Client: An exposed phenylalanine sits on a helix of my target, a recombinase, and my nanobody is modelled against it.

Target sequence: MKRSPLKSRRDKPRRKAPERVQHNRTKPKAGAPPTARERQHIAEVGAMPCLVCGRPSTVHHVTASRHGGRITRTHKRVVPLCPVHHQIQHGPRESVEALNHGGFFDEYGIDLLAVADRLWAAFEARG

Starting nanobody: QVQLVESGGGLVQAGGSLRLSCTASGRTDNINSMAWFRQAPGKERDRVSAISLLNGRTWYHDSVKGRFTISRDNAKNTVYLQMNSLKPEDTAVYYCAAKDIALTFGANGYDYWGQGTQVTVSS

Computed backbone of the complex, before any changes:
Amino acid sequence: MKRSPLKSRRDKPRRKAPERVQHNRTKPKAGAPPTARERQHIAEVGAMPCLVCGRPSTVHHVTASRHGGRITRTHKRVVPLCPVHHQIQHGPRESVEALNHGGFFDEYGIDLLAVADRLWAAFEARG
Amino acid sequence: QVQLVESGGGLVQAGGSLRLSCTASGRTDNINSMAWFRQAPGKERDRVSAISLLNGRTWYHDSVKGRFTISRDNAKNTVYLQMNSLKPEDTAVYYCAAKDIALTFGANGYDYWGQGTQVTVSS
């Protein structure tokens, strides 16, 4: 697949759309909305090319193992994946939703949790 | 600008063992996984095993499961491939490869490659 040099409309200023947390109040133990720094990180990650193919990305929250037996999303663990590599409806054989984290590593050699933590650490080091 | 250096190859009788090592040097901070590949004469280069350098998750090709073990020593930036119960079919040049998070902007597979080390398994 040829990586498109297409200038993405995602080079606009950070989307004002939903902070992604608009449904968090409907879940038991839903996480807090992202902080200002977390929103900045999410926006910067969303501007990165897909880790697999280099096409324009969406932001995928990498779910980690539980703390105290619960699964909690963190707004710090995010990675850039295009719709095909992110979402099962766009990538029924290619996406992390279809493959899970282990299958994604098996297929692409990419450890998404490790990448998410590395991206946050680099962001945090910049202040 | 990562260099990978393999060692540990050689000649061994069938049923024997070898341990390969691959040491990464240079700007290794962004290396997130490493893998071993092998290529026999006239064959495609195939991935044999892989390991995440951050959490240790491993993967093995079906032809080596139960016989080969990949491991890491992060303090030394080194991964190992312990090869047990070797068969003549394992004869190949073995290559170390690494994937760099900063260079993931395409469907490239692995970004850095070693020169390879010959493994020969005699009958």
């Amino acid at each position: 697949m040829k990586r498109s040099p297409l200038k993405s409309r995602r080079d606009k200023p950070r989307r004002k759309a939903p902070e992604r947390v608009q449904h968090n109040r409907t879940k038991p133990k839903a996480g807090a909305p992202p902080t200002a720094r977390e929103r900045q990180h999410i926006a910067e990650v969303g501007a990165m090319p897909c880790l697999v193919c280099g096409r324009p990305s969406t932001v995928h929250h990498v779910t980690a193992s539980r703390h105290g037996g619960r699964i909690t999303r963190t707004h710090k663990r995010v990675v850039p994946l295009c719709p095909v590599h992110h979402q099962i409806q766009h990538g029924p054989r290619e996406s992390v939703e279809a493959l899970n984290h282990g299958g994604f590593f098996d297929e692409y050699g990419i450890d998404l949790l490790a990448v998410a933590d590395r991206l946050w650490a680099a962001f945090e080091a910049r202040g | 600008q990562v260099q990978l250096v393999e060692s540990g190859g050689g000649l061994v009788q069938a049923g024997g063992s070898l341990r390969l090592s691959c040491t990464a040097s240079g700007r290794t901070d962004n290396i997130n996984s490493m893998a071993w590949f092998r290529q026999a004469p006239g064959k495609e280069r195939d991935r044999v095993s892989a390991i995440s350098l951050l959490n240790g998750r491993t993967w093995y090709h079906d032809s080596v499961k139960g016989r080969f073990t990949i491991s890491r020593d992060n303090a030394k930036n080194t991964v190992y491939l312990q090869m047990n119960s070797l068969k003549p079919e394992d004869t190949a040049v073995y290559y170390c490869a690494a994937k760099d998070i900063a260079l993931t902007f395409g469907a490239n597979g692995y970004d850095y490659w070693g020169q390879g080390t010959q493994v020969t398994v005699s009958s």

Consultant: That ring is the target's Phe105, counting sequentially along each chain rather than by an antibody scheme. Every structure and binding effect we discuss is computed, not measured. Mutations are always in the nanobody, and each candidate is compared with the incumbent, the best design so far.

Client: Arg57 in CDR2 rests on the target's Gly102 and Phe105. Would ordering Arg57→Ile give me a better binder?

Consultant: No, a worse one is predicted, with no reliable placement on the target. Branched isoleucine probably lacks the reach and polar tip that suit this helix.

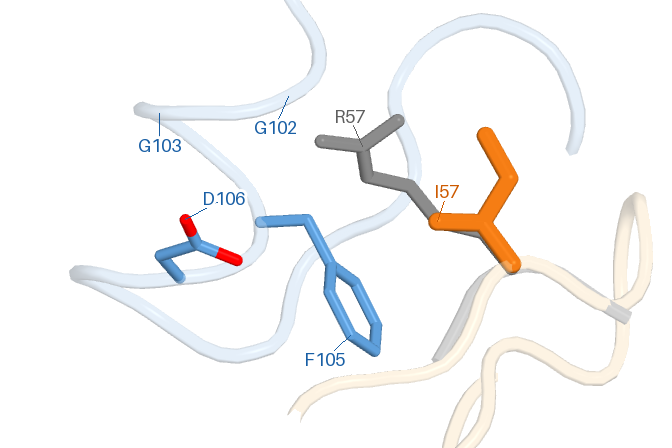
Arg57→Ile overlaid on the incumbent's pose near target Gly102, Phe105 and Asp106, with the old side chain gray, the new orange and the target blue. Here and below, any dashes link polar atoms that lie close in one sampled model; only those that persist from model to model count as bonds in the text.

Client: Gly106 in CDR3 has no lasting target contact. Does Gly106→Ala cost us anything?

Consultant: No cost; predicted binding holds about level. Alanine finds no steady partner either, so the methyl seems merely tolerated. We keep glycine.

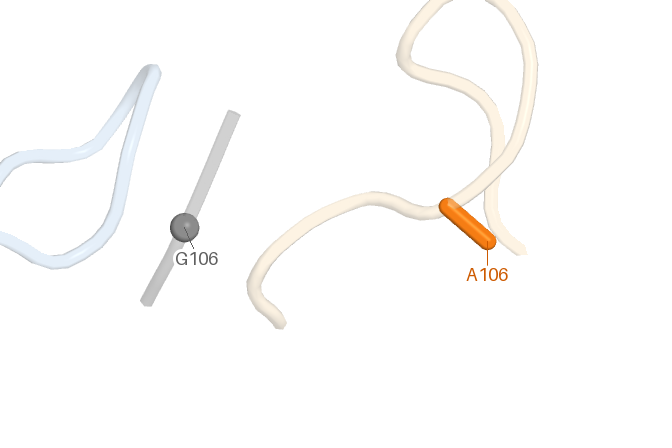
Gly106→Ala, with no target residue close enough to draw.

Client: Asn55 in CDR2 hydrogen-bonds to the target's Asp111, while our Gly109 in CDR3 makes no steady contact. Does Asn55→Ser/Gly109→Asp raise, lower or preserve binding?

Consultant: It raises predicted binding, and both mutations enter the incumbent. Ser55 keeps the hydrogen bond, and our Asp109 has no steady partner. Nearby, our Gly106 gains a backbone hydrogen bond with target Val52, and our Ala107 settles against target Tyr108. CDR3 may sit better, but neither mutation can take sole credit.

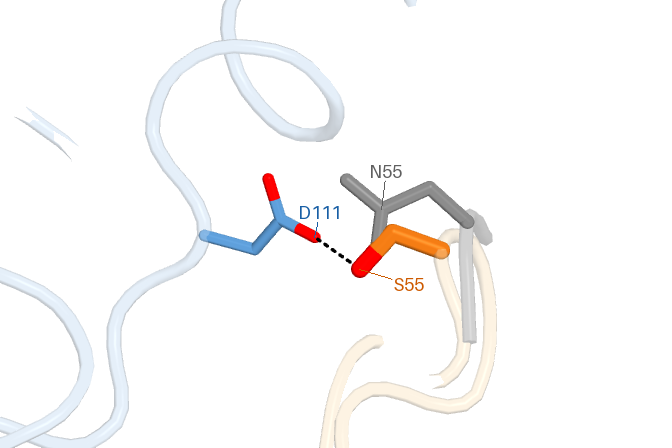
Asn55→Ser beside target Asp111.

Client: Arg57 now also hydrogen-bonds to the backbone of target Gly102 and forms a salt bridge with target Asp106. Which way does affinity move with Arg57→Asn?

Consultant: Sharply downward in the prediction, with no dependable pose. Asparagine is polar but short and neutral, so as with isoleucine, the missing length and charge probably matter.

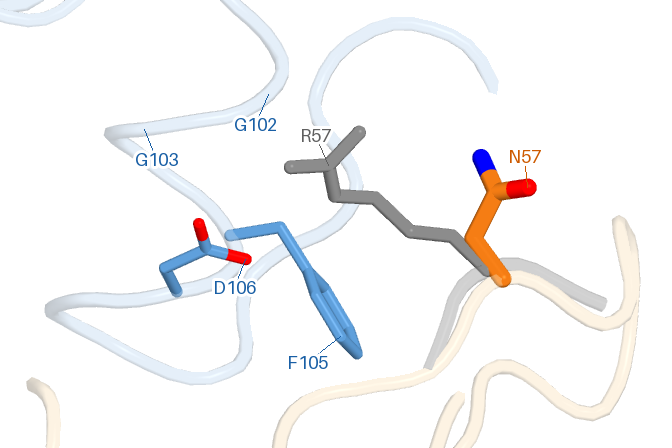
Arg57→Asn overlaid on the incumbent's pose near target Gly102, Phe105 and Asp106.

Client: Ser52 in CDR2 touches the target's Phe105 and hydrogen-bonds to its Asp111; our Ala107 leans on its Tyr108. Does Ser52→Lys/Ala107→Val tend to improve or spoil binding?

Consultant: It is predicted to spoil it badly, leaving the docking uncertain. Lysine might seem a natural partner for aspartate, but may not fit where serine does. Valine could contribute too.

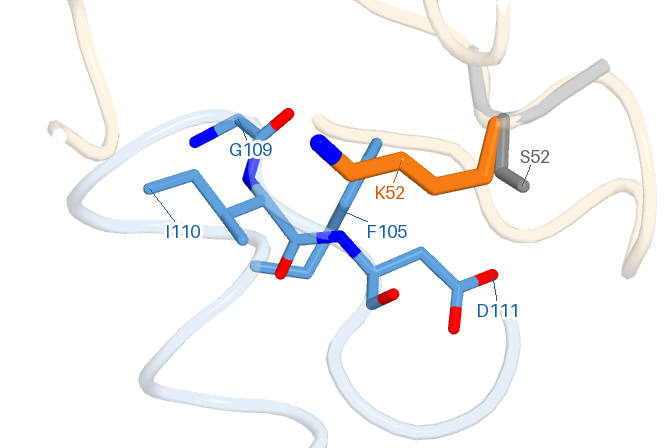
Ser52→Lys overlaid on the incumbent's pose near target Phe105 and Asp111.

Client: Trp59 in CDR2 lies against the target's Phe105 and Asp106. What is the net effect of Trp59→Asn/Ala107→Arg, which also replaces that alanine on target Tyr108?

Consultant: A large predicted loss, and no convincing complex. Removing the broad indole plausibly uncovers the helix, though the arginine may share the blame.

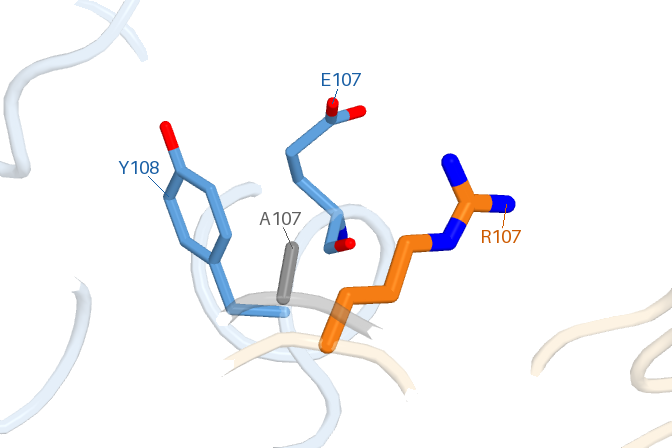
Ala107→Arg near target Glu107 and Tyr108.

Client: Would Ala107→Trp alone, at that same contact with target Tyr108, give me a better binder?

Consultant: No, a roughly equivalent one is predicted, so alanine stays. The tryptophan lies on target Val52 instead, while our Asn30 loses its hydrogen bond to target Arg118. Bulk seems acceptable here, without a net benefit.

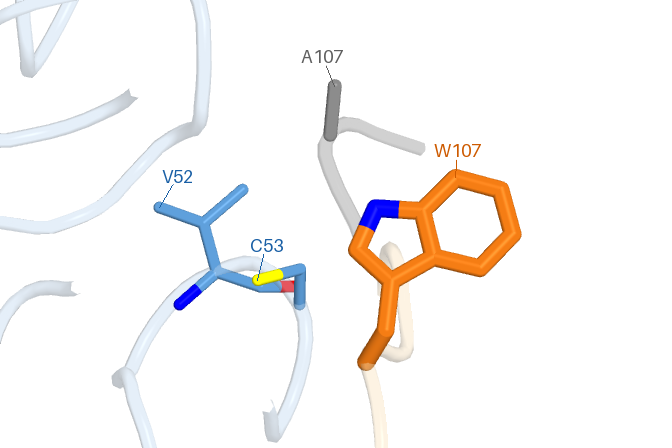
Ala107→Trp beside target Val52 and Cys53.

Client: Our own Phe105, in CDR3, sits against the target's Gly54. Does Phe105→Arg cost us anything?

Consultant: No, it gains predicted binding and becomes the incumbent. Yet the arginine only grazes target Leu51 and Val52, and our Ala107 leaves target Tyr108. The contacts don't explain the gain.

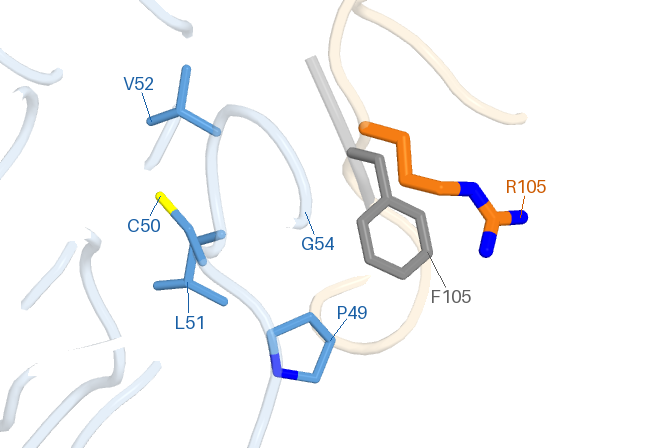
Phe105→Arg near target Pro49, Leu51, Val52 and Gly54.

Client: Ser33 in CDR1 touches the target's Phe105 and hydrogen-bonds to the backbone of its Gly109. Does Ser33→Leu raise, lower or preserve binding?

Consultant: It lowers predicted binding greatly, and no trustworthy pose emerges. Leucine removes the hydroxyl and probably crowds a close approach to the target's backbone.

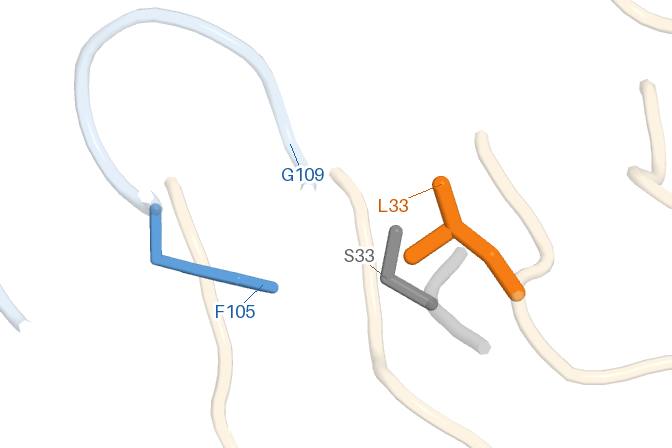
Ser33→Leu beside target Phe105 and Gly109.

Client: In CDR3, Lys99 hydrogen-bonds to the backbone of target Tyr108 and lies along target Gly109 and Ile110; our Asn108 has no regular partner. Where does affinity go with Lys99→Ile/Asn108→Gly?

Consultant: Upward, by prediction, and we carry both forward. Ile99 retains only the contact with target Gly109, while our Gly108 makes a backbone-to-backbone hydrogen bond with target Val52. Glycine's flexibility may allow that approach, and isoleucine may spare the cost of burying a charge, but their shares are unknown.

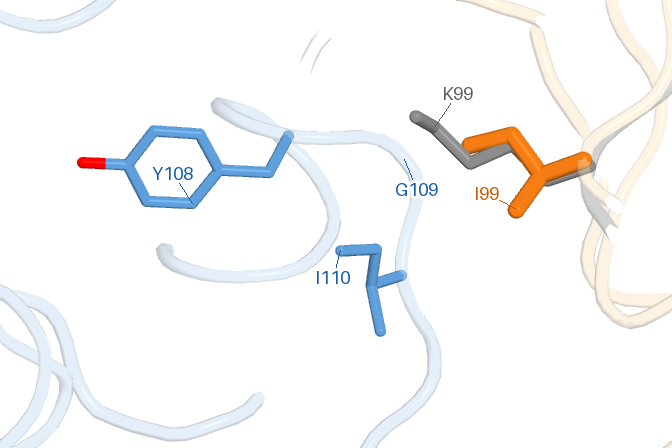
Lys99→Ile beside target Tyr108, Gly109 and Ile110.

Client: Asn32 in CDR1 nestles against target Asp111 and hydrogen-bonds to its backbone. Does Asn32→Tyr improve or spoil binding?

Consultant: It spoils it severely in the prediction, with no settled binding position. The ring is probably too large to reproduce the small amide's bond.

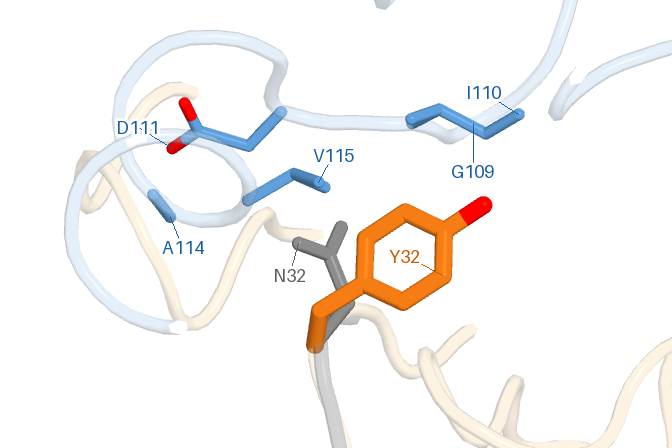
Asn32→Tyr overlaid on the incumbent's pose near target Ile110, Asp111 and Ala114.

Client: Ile99 rests on target Gly109, which our Tyr110, also in CDR3, just brushes. What is the net effect of Ile99→Val/Tyr110→Leu?

Consultant: A heavy predicted loss. The nanobody shifts, Val99 meets target Leu6 instead, and Leu110 holds no steady contact. The larger side chains may support the loop's shape, though I can't separate their roles.

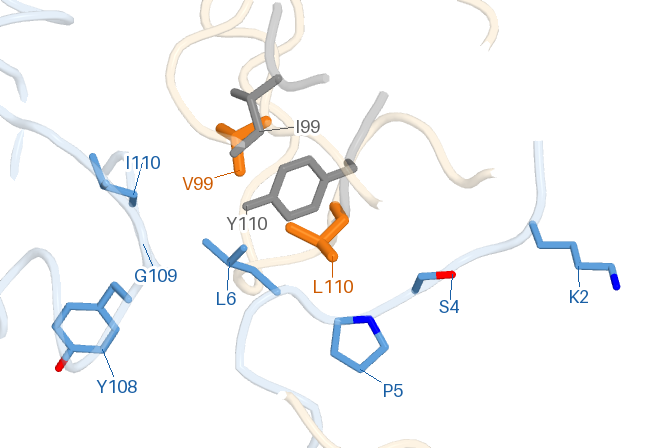
Ile99→Val/Tyr110→Leu with target Leu6, Tyr108, Gly109 and Ile110.

Client: Arg57 still engages target Gly102, Phe105 and Asp106, and Ile101 in CDR3 lies on target Val115 and Arg118. Would Arg57→Leu/Ile101→Trp give me a better binder?

Consultant: No, a much worse one is predicted. Leu57 touches target Arg66, His67 and Phe105, and Trp101 adds target Leu119. Our Asn32, Thr58 and Arg105 gain contacts too, but Arg57's salt bridge and hydrogen bond are gone. Their loss is the likely cause, given the other replacements there, although tryptophan is untested alone. More contacts need not mean a better design.

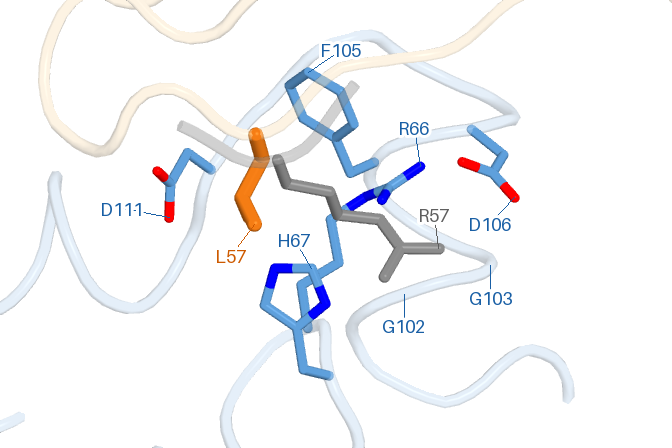
Arg57→Leu near target Arg66, His67, Phe105 and Asp106.

Client: Ser52 meets target Phe105 and Asp111, and Trp59 covers target Asp106. Does Ser52→Lys/Trp59→Asn cost us anything?

Consultant: Yes, much predicted binding is lost, along with any credible pose. Crowding at one position and lost packing at the other could both contribute. Each mutation has now featured in two poor pairs, but never alone.

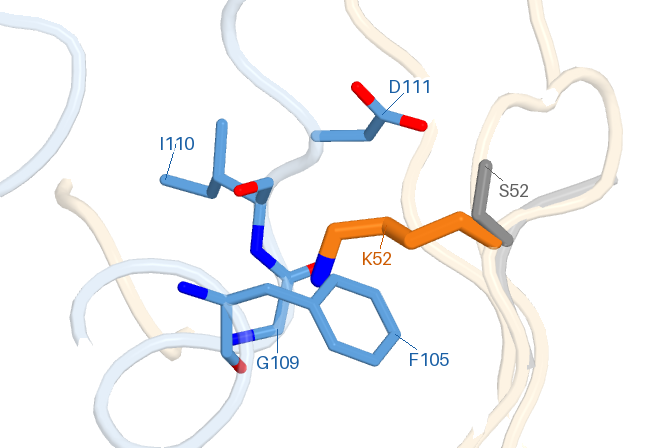
Ser52→Lys overlaid on the incumbent's pose near target Phe105, Gly109 and Asp111.

Client: Leu54 in CDR2 touches the target's Ala114. Does Leu54→Asp raise, lower or preserve binding?

Consultant: It raises predicted binding, giving a new incumbent. Aspartate keeps the Ala114 contact and adds a salt bridge to target Arg118, one helical turn along. That charge pairing is the likely reason.

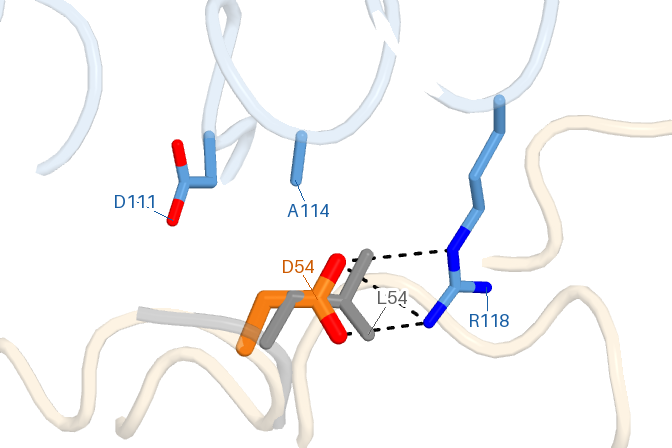
Leu54→Asp with target Asp111, Ala114 and Arg118.

Client: Ile31 in CDR1 makes no persistent target contact. Which direction does affinity move with Ile31→Glu?

Consultant: Steeply downward, as predicted for this candidate. The pose shifts, and glutamate finds no steady partner either. Contacts offer no explanation; perhaps isoleucine helps hold CDR1 in shape.

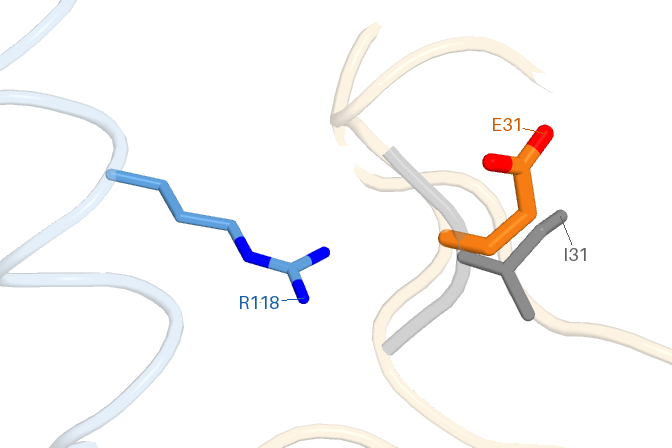
Ile31→Glu near target Arg118.

Client: Which design is best overall?

Consultant: The one carrying Leu54→Asp/Asn55→Ser/Lys99→Ile/Phe105→Arg/Asn108→Gly/Gly109→Asp. It is predicted to bind far better than the start, with a confidently modelled interface.

Final nanobody: QVQLVESGGGLVQAGGSLRLSCTASGRTDNINSMAWFRQAPGKERDRVSAISLDSGRTWYHDSVKGRFTISRDNAKNTVYLQMNSLKPEDTAVYYCAAIDIALTRGAGDYDYWGQGTQVTVSS

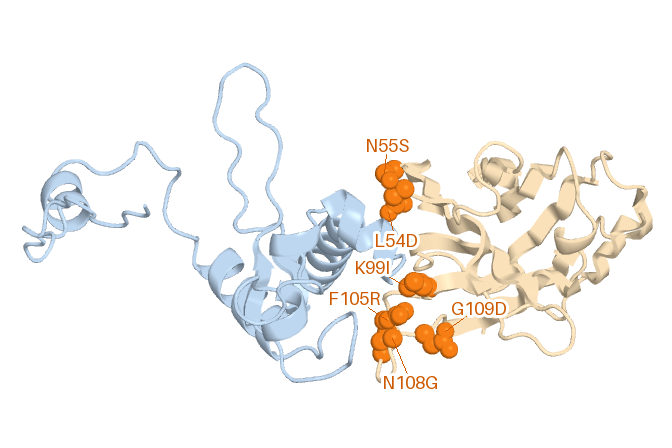
The final complex, target pale blue and nanobody pale orange, with side chains that differ from the start as orange spheres.

Client: So what does this target want from a binder?

Consultant: The predictions favor small side chains around the target's Phe105 and the loop after it. Our Ser33, Ala50 and Ser52 meet the ring, while our Asn32, Ser33, Ser52 and Ser55 supply hydrogen bonds to target Gly109 or Asp111. They also favor opposite charges on either side: our Arg57 with target Asp106, and our Asp54 with target Arg118. Our Trp59 covers that same Asp106, and framework Arg47 bonds to its backbone.

In CDR3, the favored design puts nonpolar Ile99 on target Gly109 and Ile101 on target Val115 and Arg118. Our Arg105 and Gly108 hydrogen-bond to the backbone of target Leu51 and Val52, respectively. Our positions 106 and 107 seem to allow some variation.

The predictions argue against shorter, neutral replacements for our Arg57, bulk at our 32 and 33, and glutamate at our 31, even though that position shows no steady contact. On the weaker evidence of paired mutations, they also discourage lysine at our 52, losing Trp59, and trimming Ile99 and Tyr110 together.